Researcher: A phenylalanine flanked by acidic residues stands out at this largely helical site on our target, a DUF1476 domain-containing protein from Alphaproteobacteria.

The target sequence is: MSSFEKREEGFEKKFALDEEQRFKAFARRNKLLGLWAAEKLGLSGDGAAAYAKDVVTADFEESGDGDVLRKVTRDLADKGVSEQDIRVKMDELMAEAAAQVKAGT

The starting minibinder, of 84 residues, is: SSEETSEEILEAIKRLKNMSPEDAIAERQRLIARVSSLLSSGQASAMSSFDLSEVDYDLFENENGETFLNLYILLSLIKRAKAQ

Backbone model:
């Protein structure tokens, strides 16, 4: 195995670790958003947990944050919550999620 | 071909639920490396036929750690590849 091949393996492991932290924060942000929206929907306990899982997995139906944003906007359409309110909340939760991942929680 | 690669990876994802925890971890890490390599080598189109709607999202387990995270990472990389 050449030194370039070893370096590429190290790069892939390092890149996966960097990707791991970033994706962990995105997944946590979406979970937190789901729990926040579940409260607006009047869900609690297992119902809130199930909704939050649905929000996390919505990210894979289309590209980008548009899938999550579209789902939550649609689900809260009659709850007095605008798309802009949700965008602001997502920004706040992104910072919180990143802090939690960095702290190991 | 794109169809062949996409189907191979999808079937590998579907088999994860029938593997031991240790085997499933290793297989997901192998698939992550494979998709990462396609992205880094400019071969993202190999994933263009992958249908994310066919993934069994019950594989998103609770906080049993790496299984949940590694599947999220793999699917996010596939989504990125499809967007290219």
């Amino acid at each position: 195995m050449s030194s370039f091949e070893k370096r590429e393996e190290g790069f892939e492991k390092k890149f996966a670790l960097d990707e791991e932290q970033r994706f962990k924060a995105f997944a946590r942000r979406n979970k937190l958003l789901g729990l926040w929206a579940a409260e607006k929907l009047g869900l609690s306990g297992d119902g809130a947990a199930a909704y939050a899982k649905d929000v996390v997995t919505a990210d894979f139906e289309e590209s980008g944050d548009g899938d999550v944003l579209r789902k939550v906007t649609r689900d809260l359409a009659d709850k007095g919550v605008s798309e802009q309110d949700i965008r602001v909340k997502m920004d706040e939760l992104m910072a919180e999620a990143a802090a939690q991942v960095k702290a190991g929680t | 071909s794109s169809e062949e690669t996409s189907e191979e990876i999808l079937e590998a994802i579907k088999r994860l639920k029938n593997m031991s925890p240790e085997d499933a971890i290793a297989e997901r890490q192998r698939l992550i490396a494979r998709v990462s390599s396609l992205l880094s080598s400019g071969q993202a189109s190999a994933m263009s036929s992958f249908d994310l709607s066919e993934v069994d999202y019950d594989l998103f387990e609770n906080e049993n750690g790496e299984t949940f995270l590694n599947l999220y990472i793999l699917l996010s990389l596939i989504k990125r590849a499809k967007a290219q």

Modeller: Every structure and outcome here is a model's prediction, plausible but untested by experiment. The starting binder has no reliable placement on the target. Each variant is compared with the template, meaning the best design so far.

Researcher: What does Ile73Arg do, in the binder's fifth helix?

Modeller: It is expected to hurt. A branched hydrocarbon becomes a long, positive side chain, but neither design is placed well enough for contacts to explain why.

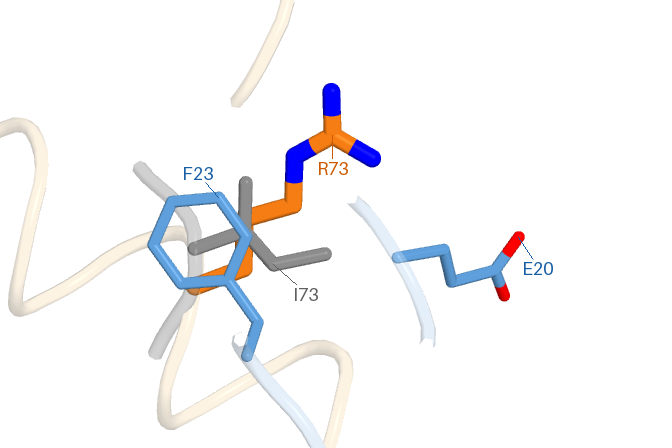
Ile73Arg near target Glu20 and Phe23, with the old side chain gray, the new one orange and target residues blue. Throughout, dashed lines are the polar contacts of just the one model drawn; the description keeps to bonds found in a majority of the models.

Researcher: And Tyr72Phe, next door?

Modeller: That is computed to be unfavorable. The ring loses its hydroxyl, and the binder's position remains uncertain.

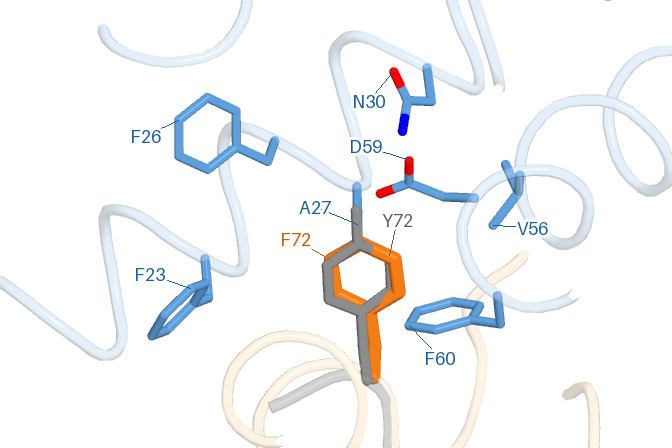
Tyr72Phe with target residues including Phe26, Asn30 and Asp59.

Researcher: What about Lys79Tyr/Arg80Glu, further along that helix?

Modeller: The pair is expected to hurt. Two positive side chains give way to a ring and an acid, with no dependable pose to interpret.

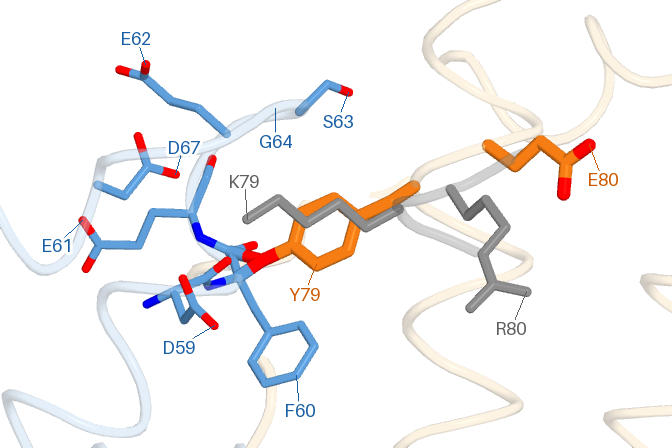
Lys79Tyr/Arg80Glu with target residues including Asp59, Phe60 and Glu62.

Researcher: How does Leu52Asp fare, in a binder loop?

Modeller: Replacing this hydrophobic residue with an acid is computed to be unfavorable. Docking is still unresolved, and the starting design remains the template.

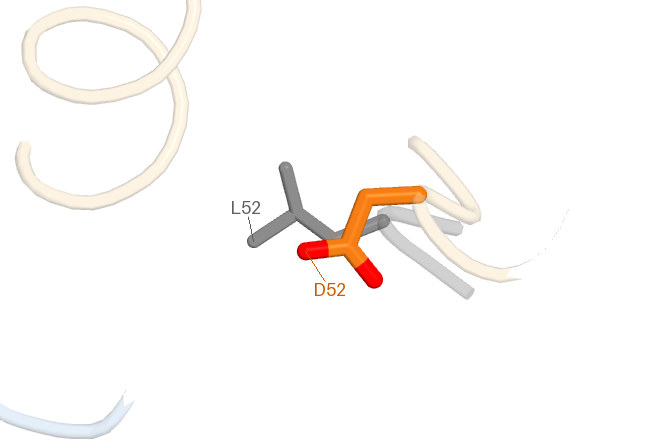
Leu52Asp, with the old binder overlaid on the new pose and no target residue close enough to draw.

Researcher: And Arg28Met/Leu52Met, in the second helix and that loop?

Modeller: This is computed to be favorable and becomes the template. A credible pose appears, in which binder Met52 rests against target Phe60 and Glu62 and makes a backbone hydrogen bond to Glu62. Flexible, nonpolar methionine plausibly suits that aromatic ring. Binder Met28 has no lasting target contact, but either replacement could contribute.

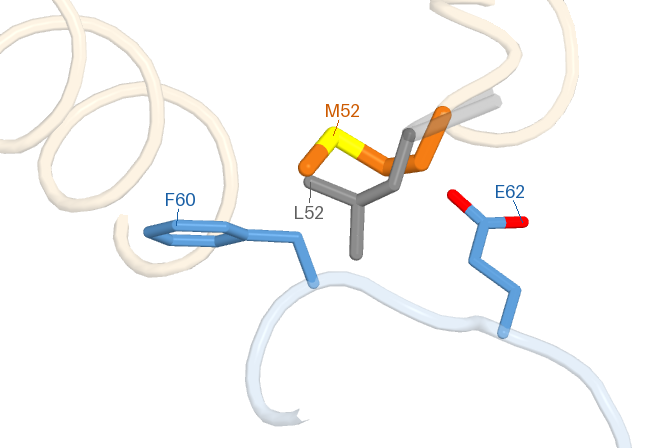
Leu52Met beside target Phe60 and Glu62.

Researcher: The binder has its own Phe60, in the fourth helix. What does Phe60Asp do?

Modeller: It is expected to hurt. The original ring lies against target Thr57 and Phe60, and with aspartate the pose becomes uncertain. A small, charged group probably cannot replace that nonpolar contact.

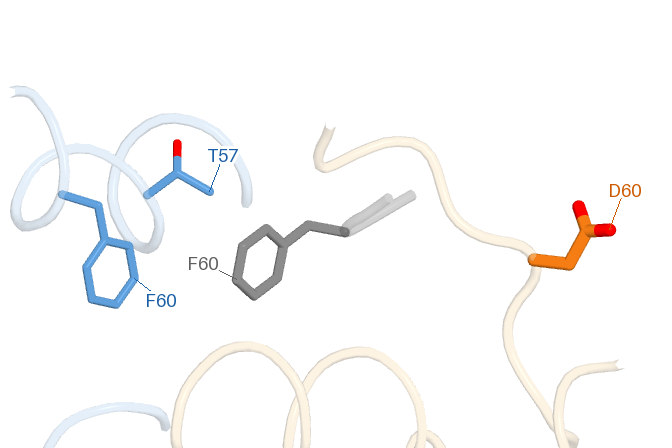
Binder Phe60Asp overlaid on the template's pose, with target Thr57 and Phe60.

Researcher: What about Leu75Val, in the fifth helix?

Modeller: That is computed to be strongly unfavorable. Binder Leu75 touches target Phe60, whereas the variant has no reliable placement. Valine is also hydrophobic, so its shorter reach or poorer fit to a helix may be responsible.

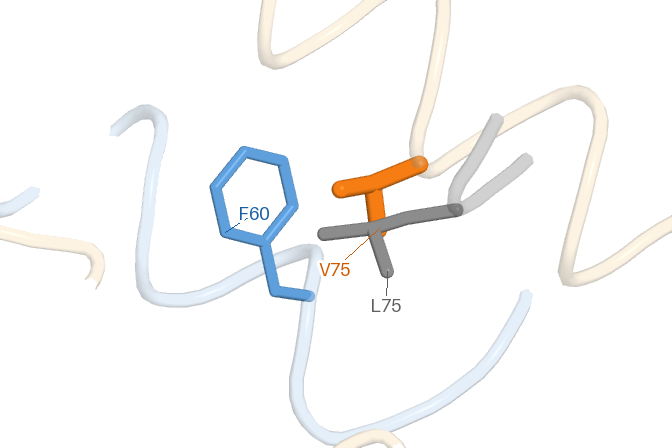
Leu75Val beside target Phe60.

Researcher: And Gln43Glu, in the third helix?

Modeller: It is computed to be about neutral, so the template stays. Neither side chain steadily touches the target, which may be why the added charge matters little.

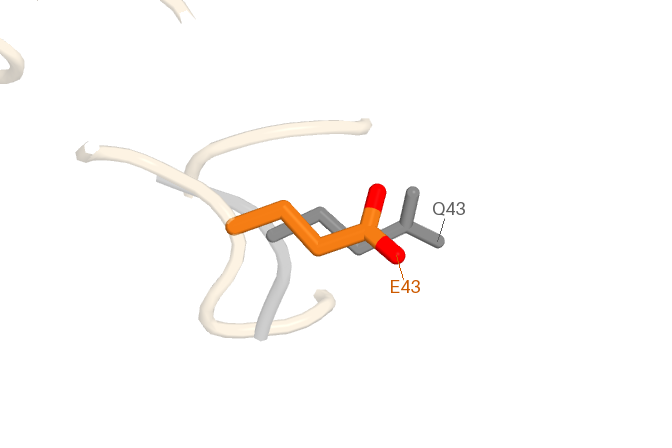
Gln43Glu, with no target residue close enough to draw.

Researcher: How about Glu61Gln/Leu75Gly, in the fourth and fifth helices?

Modeller: Together they are expected to hurt badly. Binder Glu61 has no steady partner in this template, but glycine removes the leucine side chain that meets target Phe60, and the pose becomes unreliable. The valine result suggests position 75 is the main cause.

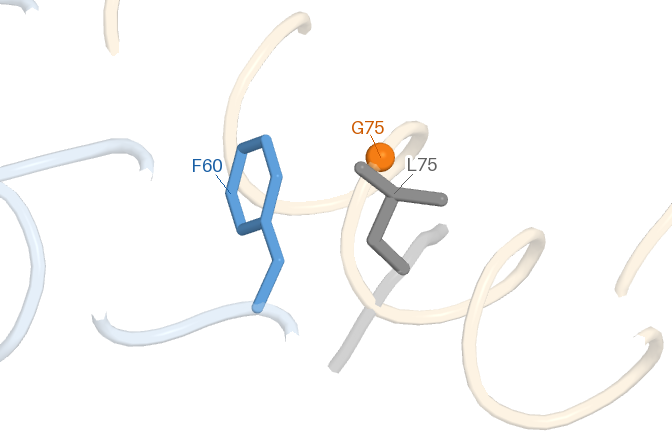
Leu75Gly beside target Phe60.

Researcher: What comes of Glu63Phe/Tyr72Phe, in a loop and the fifth helix?

Modeller: The variant is computed to be very unfavorable. Binder Glu63 has no stable contact, while Tyr72 nestles among target Phe26, Ala27, Val56 and Phe60 and hydrogen-bonds to Asn30. After the replacements, docking is uncertain. Losing the hydroxyl is a plausible cause, consistent with Tyr72Phe alone, though the new loop phenylalanine may contribute.

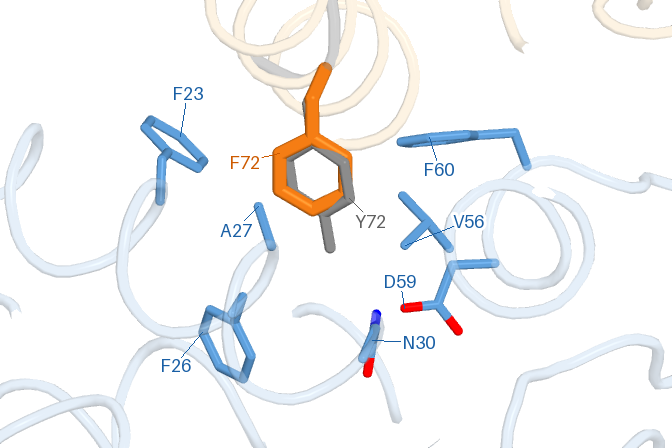
Tyr72Phe overlaid on the template's pose, with target residues including Phe26, Asn30 and Phe60.

Researcher: And Asp51Met/Lys82Gly, in a loop and near the fifth helix's end?

Modeller: These are expected to hurt greatly. Removing binder Asp51 should ease repulsion from target Glu62, but binder Lys82 forms a salt bridge with that same glutamate, and no dependable pose remains. Losing the bridge may outweigh any relief, although the two effects are not separated.

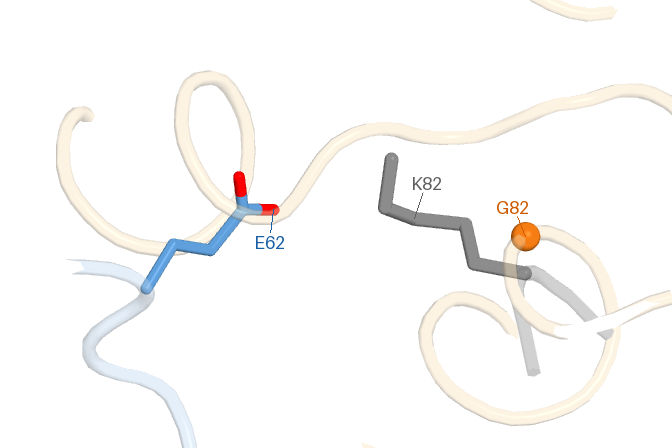
Lys82Gly overlaid on the template's pose, with target Glu62.

Researcher: What does Gly65Glu do, early in the fifth helix?

Modeller: It is expected to help greatly, and it joins the template. Glycine has no steady contact, whereas glutamate forms salt bridges with target Arg28 and Lys31, probably anchoring this end of the helix to a positive patch. Elsewhere, binder Glu61 now meets target Lys53, binder Phe68 meets target Lys31, and binder Arg80 is no longer close to the like-charged target Arg22.

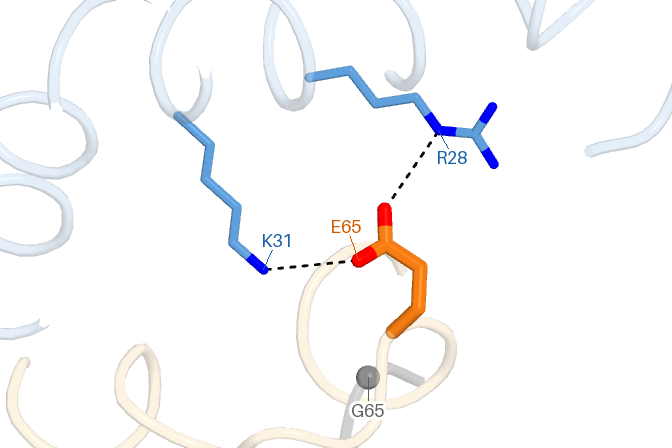
Gly65Glu with target Arg28 and Lys31.

Researcher: What about Gln29Asn/Thr67Ile, in the second and fifth helices?

Modeller: This pair is computed to be strongly favorable and is carried forward. One replacement shortens an amide side chain and the other adds hydrophobic bulk. Neither position steadily touches the target before or after, so contacts do not explain the gain.

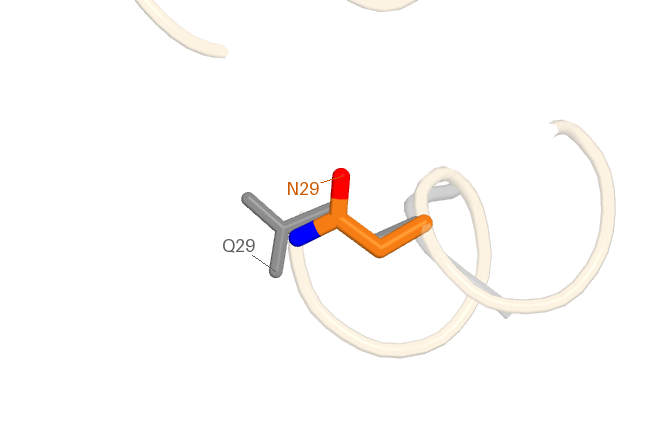
Gln29Asn, with no target residue close enough to draw.

Researcher: And Tyr57Leu/Phe60Ile, both in the fourth helix?

Modeller: They are expected to hurt considerably. Binder Leu57 keeps tyrosine's contacts with target Thr57 and Phe60. Binder Ile60 leaves target Val56 and Phe60 for Thr57, and both it and binder Glu61 gain backbone hydrogen bonds to target Lys53. However, salt bridges disappear between binder Asp58 and target Lys53, and between binder Lys82 and target Glu62. The smaller side chains may let the interface shift.

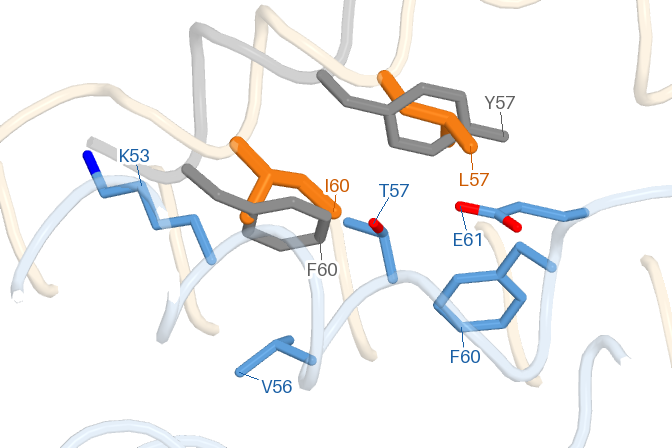
Tyr57Leu/Phe60Ile with target residues including Lys53, Val56, Thr57 and Phe60.

Researcher: How does binder Phe60Tyr fare?

Modeller: It is computed to be highly unfavorable. Phenylalanine sits against target Val56 and Phe60, while tyrosine leaves the placement uncertain. The added hydroxyl may fit poorly in that nonpolar setting.

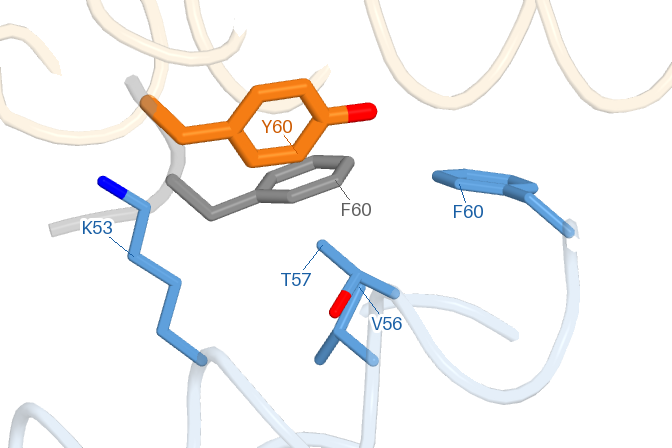
Binder Phe60Tyr with target Lys53, Val56, Thr57 and Phe60.

Researcher: And Phe60Tyr/Leu69Val, adding a fifth-helix replacement?

Modeller: That is expected to hurt severely too. Binder Tyr60 touches target Phe60 but not Val56, and Val69 loses leucine's contacts with target Lys24 and Arg28. Leucine presumably reaches the hydrocarbon stems of those side chains better, though its share of the effect is unknown.

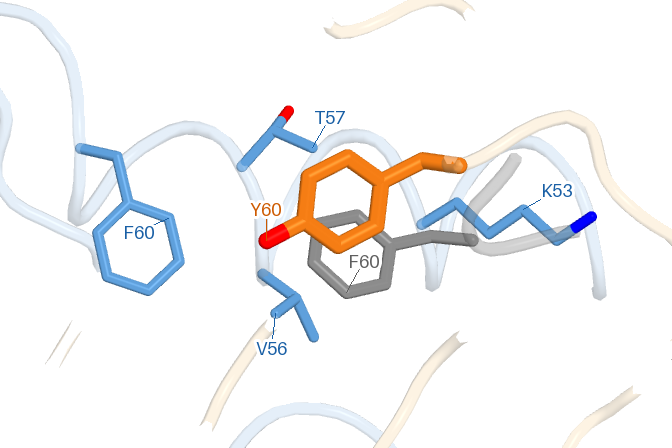
Phe60Tyr in the paired variant, with target Lys53, Val56, Thr57 and Phe60.

Researcher: What about Phe60Trp/Glu61Ile, in the fourth helix?

Modeller: The combination is computed to be strongly unfavorable. Binder Trp60 retains target Val56 and Phe60 and adds Thr57, while Ile61 still touches target Lys53, so lost contacts do not explain it. The ring may be too bulky, or the negative charge near Lys53 may matter.

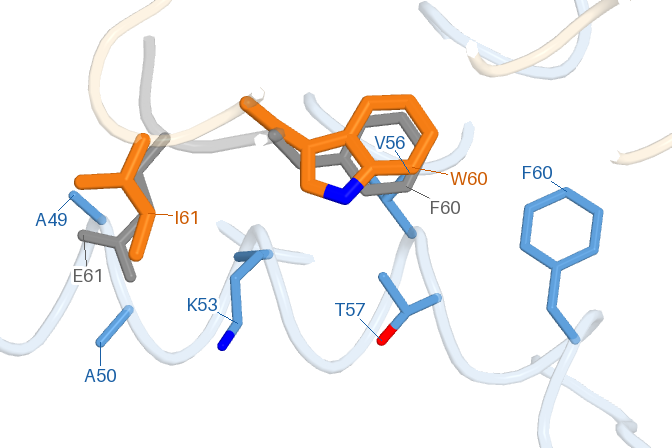
Phe60Trp/Glu61Ile with target residues including Lys53, Val56, Thr57 and Phe60.

Researcher: And Phe68Glu/Lys82Ser, both in the fifth helix?

Modeller: They are expected to hurt a great deal. Binder Phe68 lies against target Ala27, Lys31 and Val56, and glutamate trades that for a salt bridge with target Lys53. Binder Ser82 loses the bridge to target Glu62. Binder Met52, Asp58 and Phe60 also lose their respective packing or charge pairing with target Glu62, Lys53 and Val56. The new bridge apparently cannot compensate.

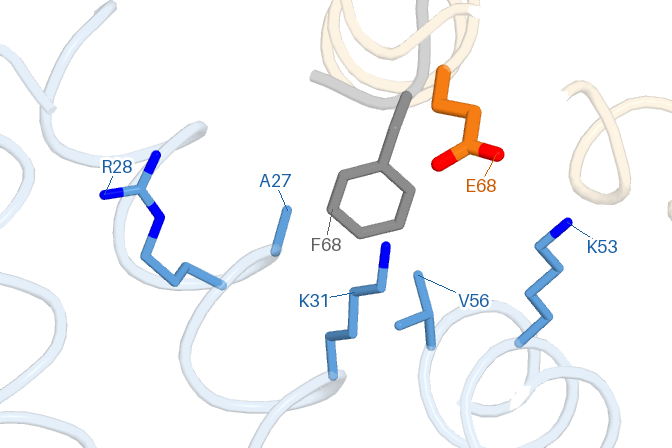
Phe68Glu with target residues including Ala27, Lys31, Lys53 and Val56.

Researcher: Which design is best overall?

Modeller: The template carrying Arg28Met/Gln29Asn/Leu52Met/Gly65Glu/Thr67Ile is computed to be far more favorable than the start, with a confidently predicted interface.

Its sequence is: SSEETSEEILEAIKRLKNMSPEDAIAEMNRLIARVSSLLSSGQASAMSSFDMSEVDYDLFENENEEIFLNLYILLSLIKRAKAQ

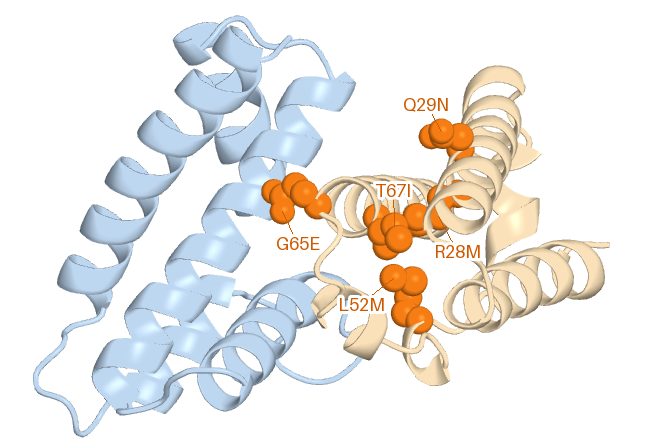
The final complex, with the target pale blue, the binder pale orange and side chains that differ from the start as orange spheres.

Researcher: What does this target want from a binder?

Modeller: The predictions favor nonpolar packing around target Phe60, supplied by binder Met52, Tyr57, Phe60, Tyr72 and Leu75. Binder position 60 does best with phenylalanine, 75 with leucine, and 72 with tyrosine, which hydrogen-bonds to target Asn30 and Asp59 in the final model. Binder Phe68 and Leu69 extend the packing, and Ile73, Ser76 and Leu77 cover target Phe23.

Around this core, the predictions favor complementary charges, most clearly an acid at binder position 65 facing target Arg28 and Lys31. Binder Asp58, Arg80 and Lys82 pair with target Lys53, Glu19 and Glu62 respectively, though no variant isolates their value. The predictions argue against shortening binder Leu75, removing the Tyr72 hydroxyl, or trading the core's aromatic rings for acids.